# A minibinder interface with a betaproteobacterial thioesterase domain

## The starting design

The starting design is a 68-residue minibinder that lies along a strand and across a neighbouring helical surface of its target, a thioesterase domain-containing protein from Betaproteobacteria. All structures and binding effects described here are computed, and none is measured.

Target sequence: MGLPHELGVRLRALAPQKVVAELRVKSAHLNRNRRVGGGVLMALADVMGAAGAIANRPLGFRGGTLESKTNFFAAGTGPVLIAVSVPLHIGRTTSVWQTTIRNKGGRVVAIVTQTQMSLPPSLRSNGADSE

Starting design: MVIILDDKALRPLSPKMSEDEKIASLKHLVRKLAASGIPFFIDTNNPKIKKELEKEKKKLKGLKFYFR

The two are predicted to dock like this:
């Protein structure tokens, strides 16, 4: 028994101007053609854009994805996907992130552009988080 | 999808920052991650980082992370 063995993403760098992640490809990531599913690629990029936005926004703010667009260029394959996100825009209430996902050999699998919202803290402070 | 955060991934911090300043930056970022609601785990062997993050975990009820 050790650290959870799960379908998580490992962040290798998380800084205001750059996010780097590794996703080790497991069977649960694969579609019927033994390729990483498009939904997994989109979720990976969403996590990375969210992480980048978090690194740049005020403490106490919450976030959410406003918009995300993915172009798929090649099949994602194991053993690992490498993703790099960089900001295209960082503002007070929004930031825009471009994530490039590559196979281990460097082939581009997908490019994602997404807008992250920075939402102010709840005025009641006890809202949705109390459940 | 769950984030696994290596404590070294919170660089690049300025190489001129003291260890305490780097830890304060880490704590600040951990507070922001917790406020976002994104599930995450901290993977660290550093006892000082572990101690400081245990303090933050108490303040940020419901925060889940694991240490090595």

The binder's V2 and I4 pair through backbone hydrogen bonds with the strand carrying target V9 and L11. Beside them, M1, I3 and L5 cover hydrophobic target residues including L11, L44 and V47, and A9 lies by target R12 to L14. The binder's first helix presents L29, R31, K32, L33 and S36 to a surface that includes target I54, A55 and L59, while binder D43 forms a salt bridge with target R10.

Each candidate is made from the working design, the best so far, and compared with it. Mutations always refer to the binder.

## The first helix and first strand

The first candidate carries L33W, and its predicted affinity worsens. Leucine on the first helix touches target I54, and tryptophan reaches target A51 as well. However, the binder shifts: M1 leaves target A43 and L44, and I4 loses its backbone hydrogen bond to target V9. The large ring may fit only at the expense of contacts elsewhere.

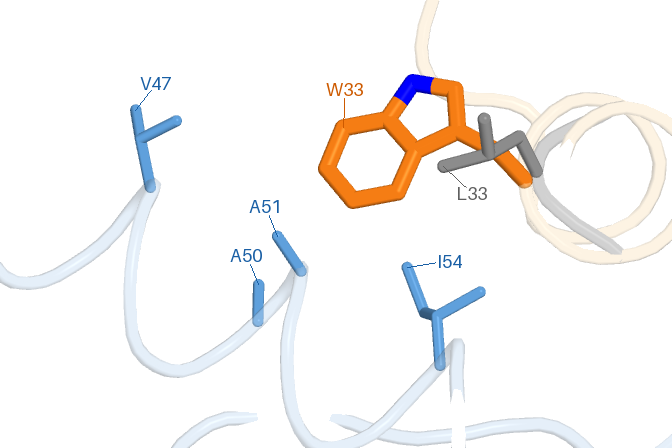
L33W beside target V47, A50, A51 and I54, with the old side chain in gray, the new one in orange and target residues in blue. Here and below, any dashes link polar atoms that lie close in one sampled model; the description keeps to bonds found in a majority of the models.

Under I4R, predicted affinity moves downward, and the binder cannot be placed reliably. Isoleucine pairs with target V9 and L11 and rests against target R10. Arginine probably suits this site poorly, since it removes a strand-favoring branched side chain and brings positive charge next to R10.

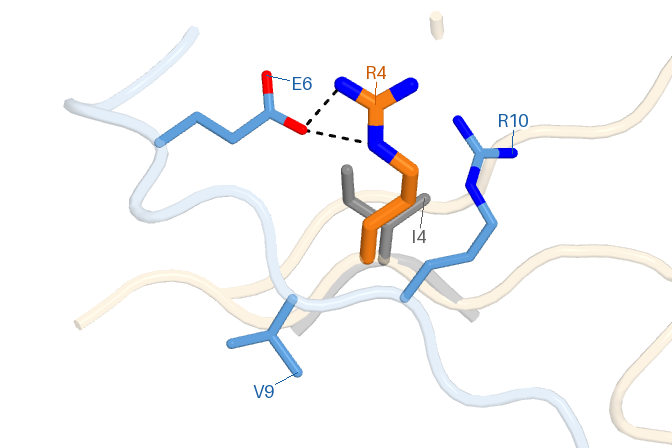
I4R with target E6, V9 and R10.

## The loop after the first strand and its surroundings

With A9F, the binder is predicted to hold the target far more firmly. Alanine touches target R12 and A13 and makes a backbone hydrogen bond with target L14. Phenylalanine gives up that bond but spreads across target L11, R12, A13 and L14. Burying this largely nonpolar surface appears to outweigh both the lost bond and some loosening at binder K32 and L33. This candidate becomes the working design.

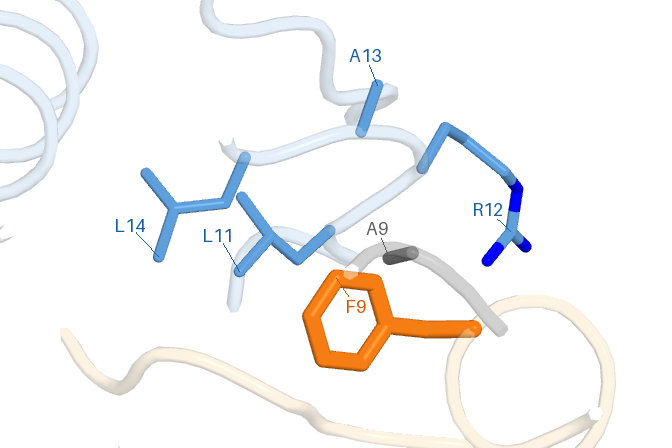
A9F with target L11, R12, A13 and L14.

Together, V2L, I4D, F9M and F41G greatly decrease predicted affinity, leaving no dependable model of the complex. The mutations alter both strand-pairing residues, remove the ring at position 9 and strip the side chain from F41, which touches target H5. Aspartate and glycine generally favor strands poorly, but no single mutation can be blamed.

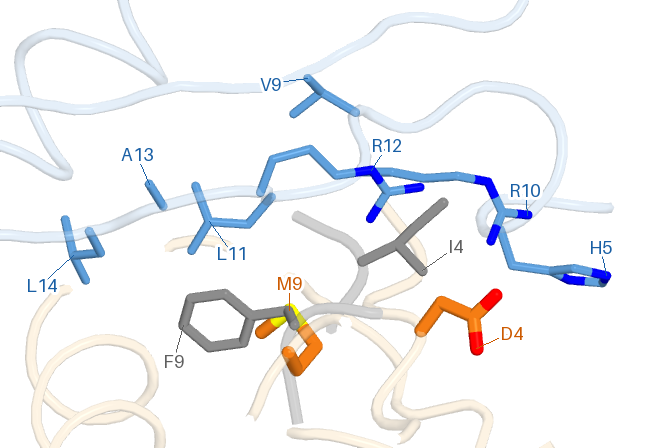
I4D and F9M, overlaid on the earlier design's pose, with target H5 and V9 through L14.

Against the working design, the R31L variant is probably an equally good binder. Arginine and leucine on the first helix both contact target L59, which suggests that this contact needs no charge. The working design keeps R31.

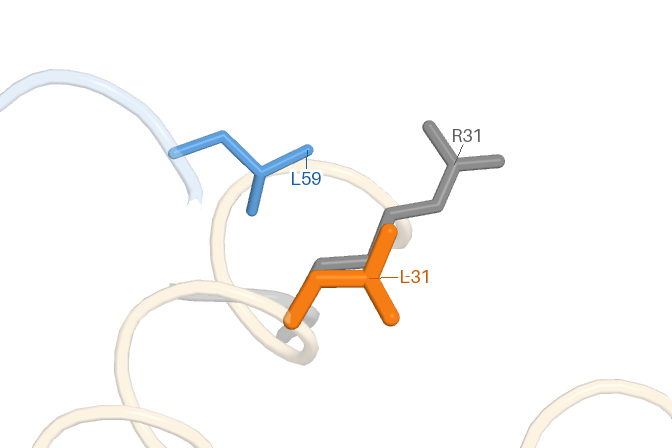
R31L with target L59.

The next candidate combines I4E, F9N, L33D and F41L, and predicted affinity worsens sharply, with no trustworthy binding arrangement. Three hydrophobic side chains, facing the target strand and target I54, become polar or charged. Lost nonpolar burial is a plausible cause, although the individual effects cannot be separated.

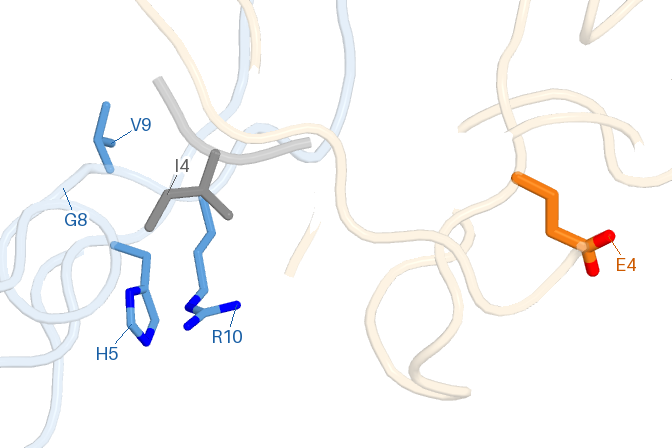
I4E, overlaid on the earlier design's pose, with target H5, G8, V9 and R10.

Under K8E, F9M, P12A and K64N, computed affinity falls steeply. Glutamate at position 8 turns a like-charge approach to target R12 into a salt bridge, while methionine at position 9 keeps target L11 to A13 but misses L14. A12 only grazes target R12, and position 64 makes no lasting contact in either form. The smaller footprint at position 9 may be responsible, and the apparently favorable salt bridge does not rescue the combination.

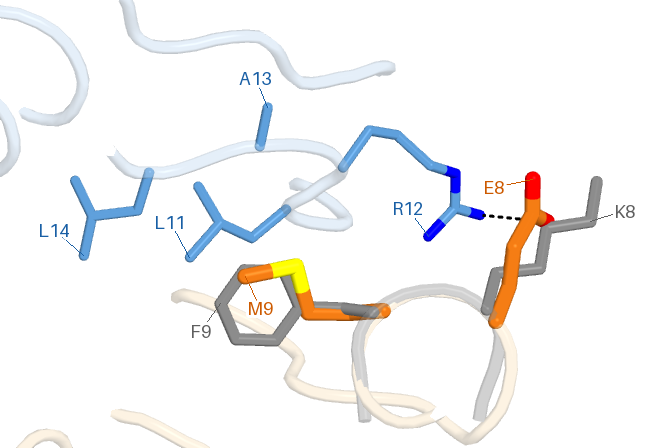
F9M and K8E with target L11, R12, A13 and L14.

With L5T, F9Q, L29M and F41N, the binder is expected to hold the target much less firmly, and its position becomes uncertain. The original residues cover target L11, L14 and H5 among others. Three of the replacements are polar, so a loss of hydrophobic coverage is again a reasonable explanation.

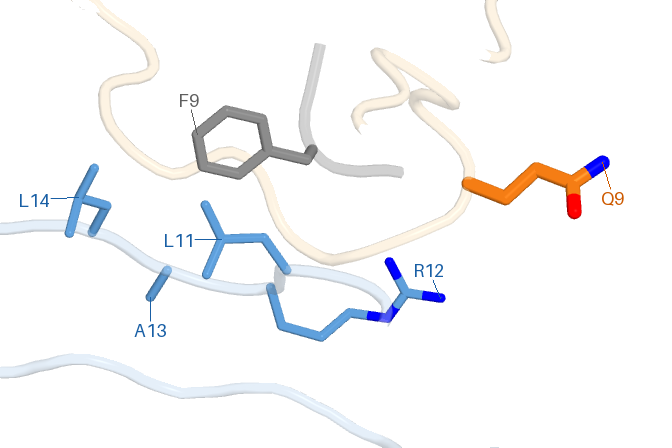
F9Q, overlaid on the earlier design's pose, with target L11, R12, A13 and L14.

## The helical face and the third strand

Introducing I3L, L29Y, S36N and K64T increases predicted affinity. Tyrosine at position 29 retains target L14 and adds A55. Asparagine at position 36, like serine, touches target I54 and hydrogen bonds to target R57. L3 keeps target V47 but loses L11, position 64 stays clear of the target, and binder K32 moves a backbone-directed hydrogen bond from target I54 to A55. The wider reach of tyrosine may help, but the gain belongs to the set, and all four mutations enter the working design.

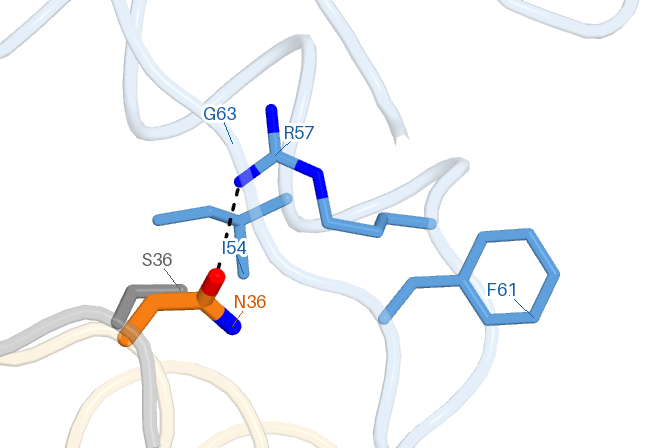
S36N with target I54, R57, F61 and G63.

The Y66N variant is predicted to bind about as well as the working design. Tyrosine on the third strand touches target H5, whereas asparagine makes no persistent contact. This interaction therefore seems to contribute little. Y66 stays.

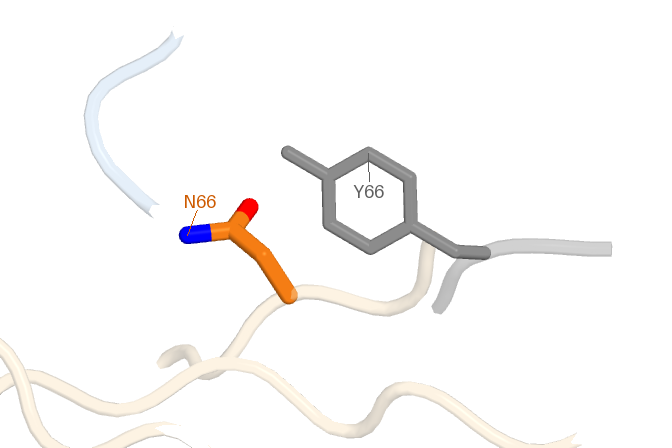
Y66N, with the old binder overlaid on the new pose and no target residue near enough to be drawn.

For A35E, predicted affinity worsens. Alanine on the first helix only brushes target L59. Glutamate hydrogen bonds to the backbone of target G60, and binder R31 and K32 gain contact with target L59. These additions do not explain the decline, though partly shielding a carboxylate from water could carry a cost.

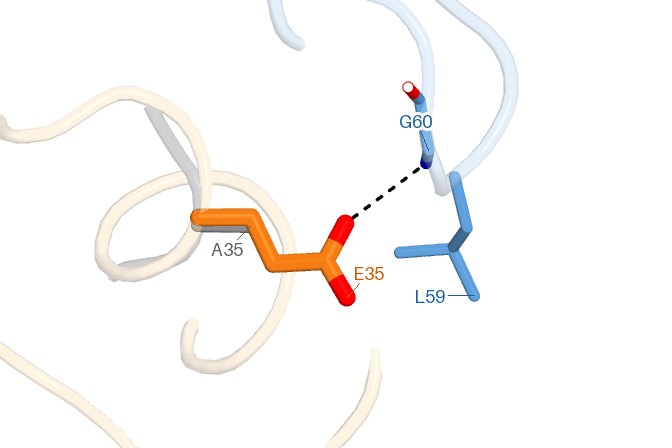
A35E with target L59 and G60.

## The target's arginines and the adjoining hydrophobic surface

Under D6Y, predicted affinity drops a long way, and no reliable complex emerges. In the working design, D6 sits in the loop after the first strand and forms salt bridges with both target R10 and R12. Tyrosine is bulky and neutral and can form neither.

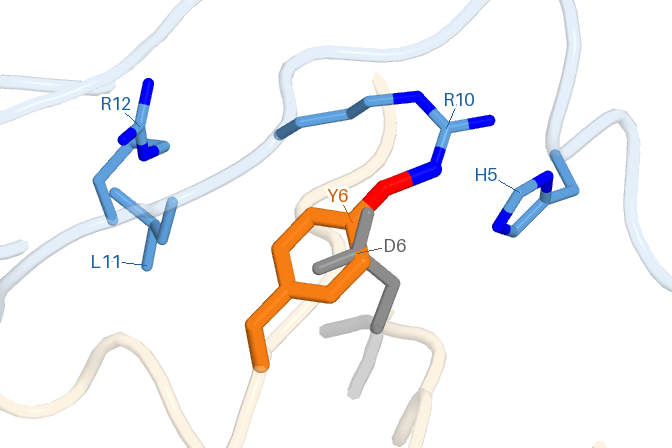
D6Y with target H5, R10, L11 and R12.

With D43I, the modelled binder holds the target far less firmly. Aspartate on the second strand forms a salt bridge with target R10, while isoleucine finds no stable contact. Binder L3 regains target L11, but this apparently cannot make up for the lost pairing.

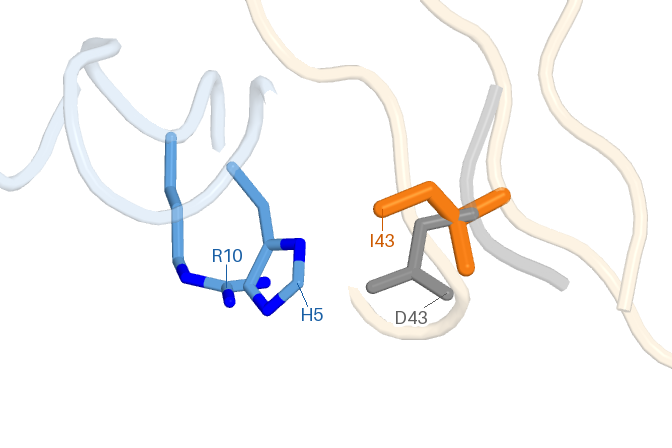
D43I with target H5 and R10.

The L33F mutation decreases predicted affinity. Phenylalanine keeps leucine's contact with target I54 and adds target L14 and A51, and binder K32 gains a hydrogen bond to the backbone of target I54. The contacts alone do not account for the result. As tryptophan also fares worse here, the site may accommodate an aliphatic side chain more easily than an aromatic ring.

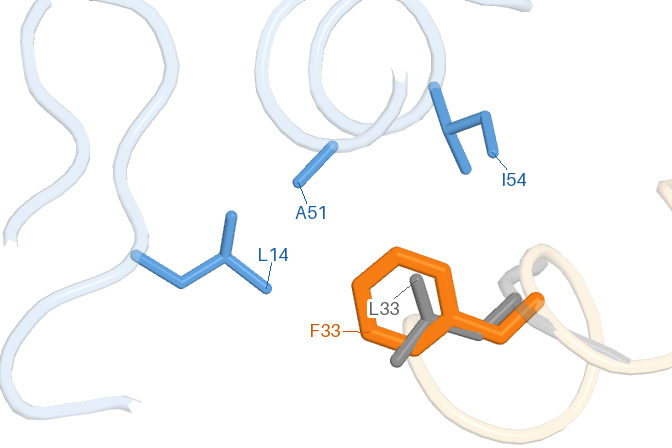
L33F with target L14, A51 and I54.

Compared with the working design, the variant carrying L5F, R31G, I38V and F41L is probably the weaker binder. F5 extends from target L11 to L14, but G31 loses a faint contact with target L59, V38 only skims the target I54 that isoleucine covers, and binder M1 leaves target V47. Position 41 remains marginal beside target H5. Thinner coverage of the target's helical surface, or glycine within a binder helix, could explain the loss.

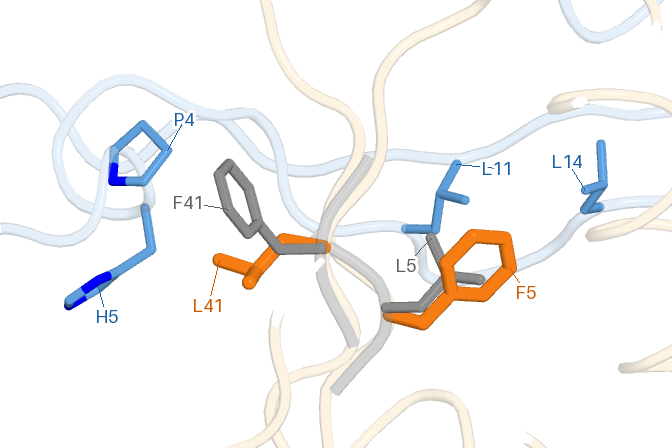
L5F and F41L with target P4, H5, L11 and L14.

With D6N, predicted affinity worsens greatly, and the binder has no well-defined placement. Asparagine is close to aspartate in size and shape but lacks its charge. This points to the salt bridges with target R10 and R12 as the main contribution of D6.

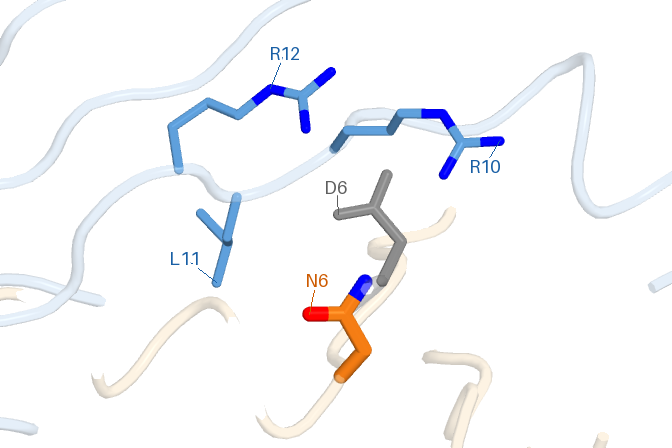
D6N with target R10, L11 and R12.

Under F9L, F41L, D43E and Y66K, computed affinity moves far downward. Of the four target residues covered by F9, leucine retains only R12. Positions 41 and 66 lose target H5, while E43 still forms a salt bridge with target R10. The reduced coverage at position 9 is a likely contributor, but a longer acid at position 43 could matter too.

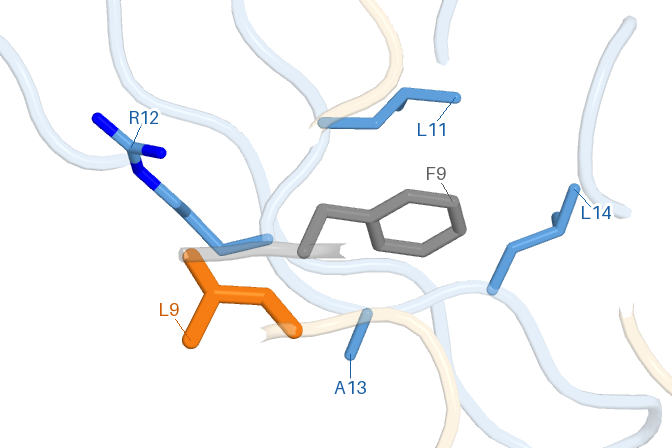
F9L with target L11, R12, A13 and L14.

With D6E, the binder is predicted to hold the target much less firmly. Glutamate keeps the salt bridge to target R10 but loses the one to R12, and binder K8 also leaves R12. Alongside the tyrosine and asparagine results, this suggests that position 6 needs both a negative charge and the short reach of aspartate.

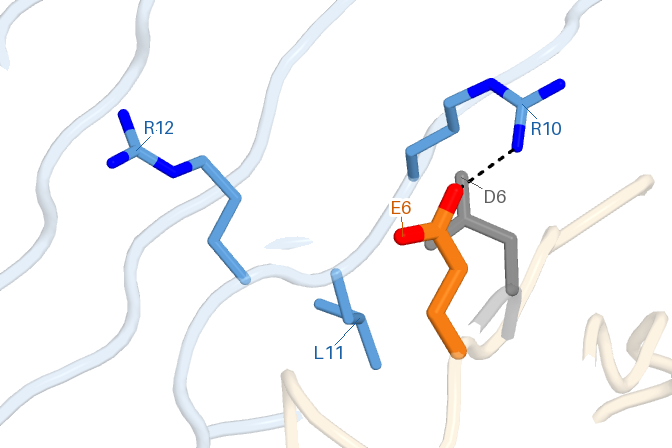
D6E with target R10, L11 and R12.

On its own, D43E greatly decreases predicted affinity. The salt bridge to target R10 survives, but the binder shifts, with M1 leaving target V9, A43 and L44 for L11, and V2 making a backbone hydrogen bond with target L11. The extra methylene may preserve the charge pair only by displacing the binder's N-terminal segment.

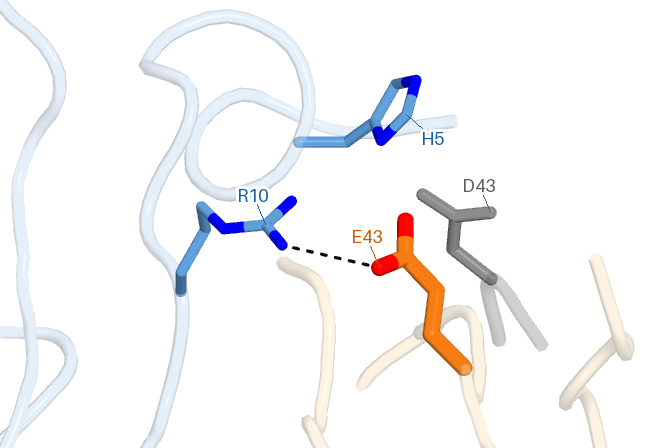
D43E with target H5 and R10.

## What the target asks of a binder

The best design overall carries A9F together with I3L, L29Y, S36N and K64T. It is predicted to bind far better than the starting design, and its interface is modelled with confidence.

Final design: MVLILDDKFLRPLSPKMSEDEKIASLKHYVRKLAANGIPFFIDTNNPKIKKELEKEKKKLKGLTFYFR

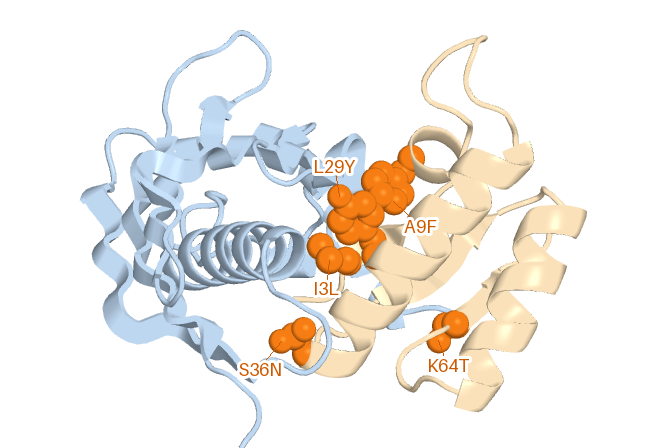
The whole final complex, with the target in pale blue, the binder in pale orange and side chains that differ from the start as orange spheres.

The predictions favor a binder that pairs its backbone with target V9 and L11 through positions 2 and 4, with a branched hydrophobic residue at 4 and with M1 resting against target A43, L44 and V47. Position 9 is best served by phenylalanine spanning target L11 to L14. Every candidate that replaces it fares far worse, although each also carries other mutations.

Target R10 and R12 call for short acidic side chains: aspartate at binder position 6 to engage both, and aspartate at 43 to engage R10. The predictions disfavor neutral residues and even glutamate at either position.

On the first helix, they favor leucine at 33 against target I54 and alanine over glutamate at 35, with Y29 and N36 supported only as part of a group. Positions 31 and 66 tolerate the single substitutions tried. Arginine at 4, large aromatic rings at 33 and wholesale polar replacement of the hydrophobic contacts are best avoided, and an added contact is not in itself a sign of better predicted binding.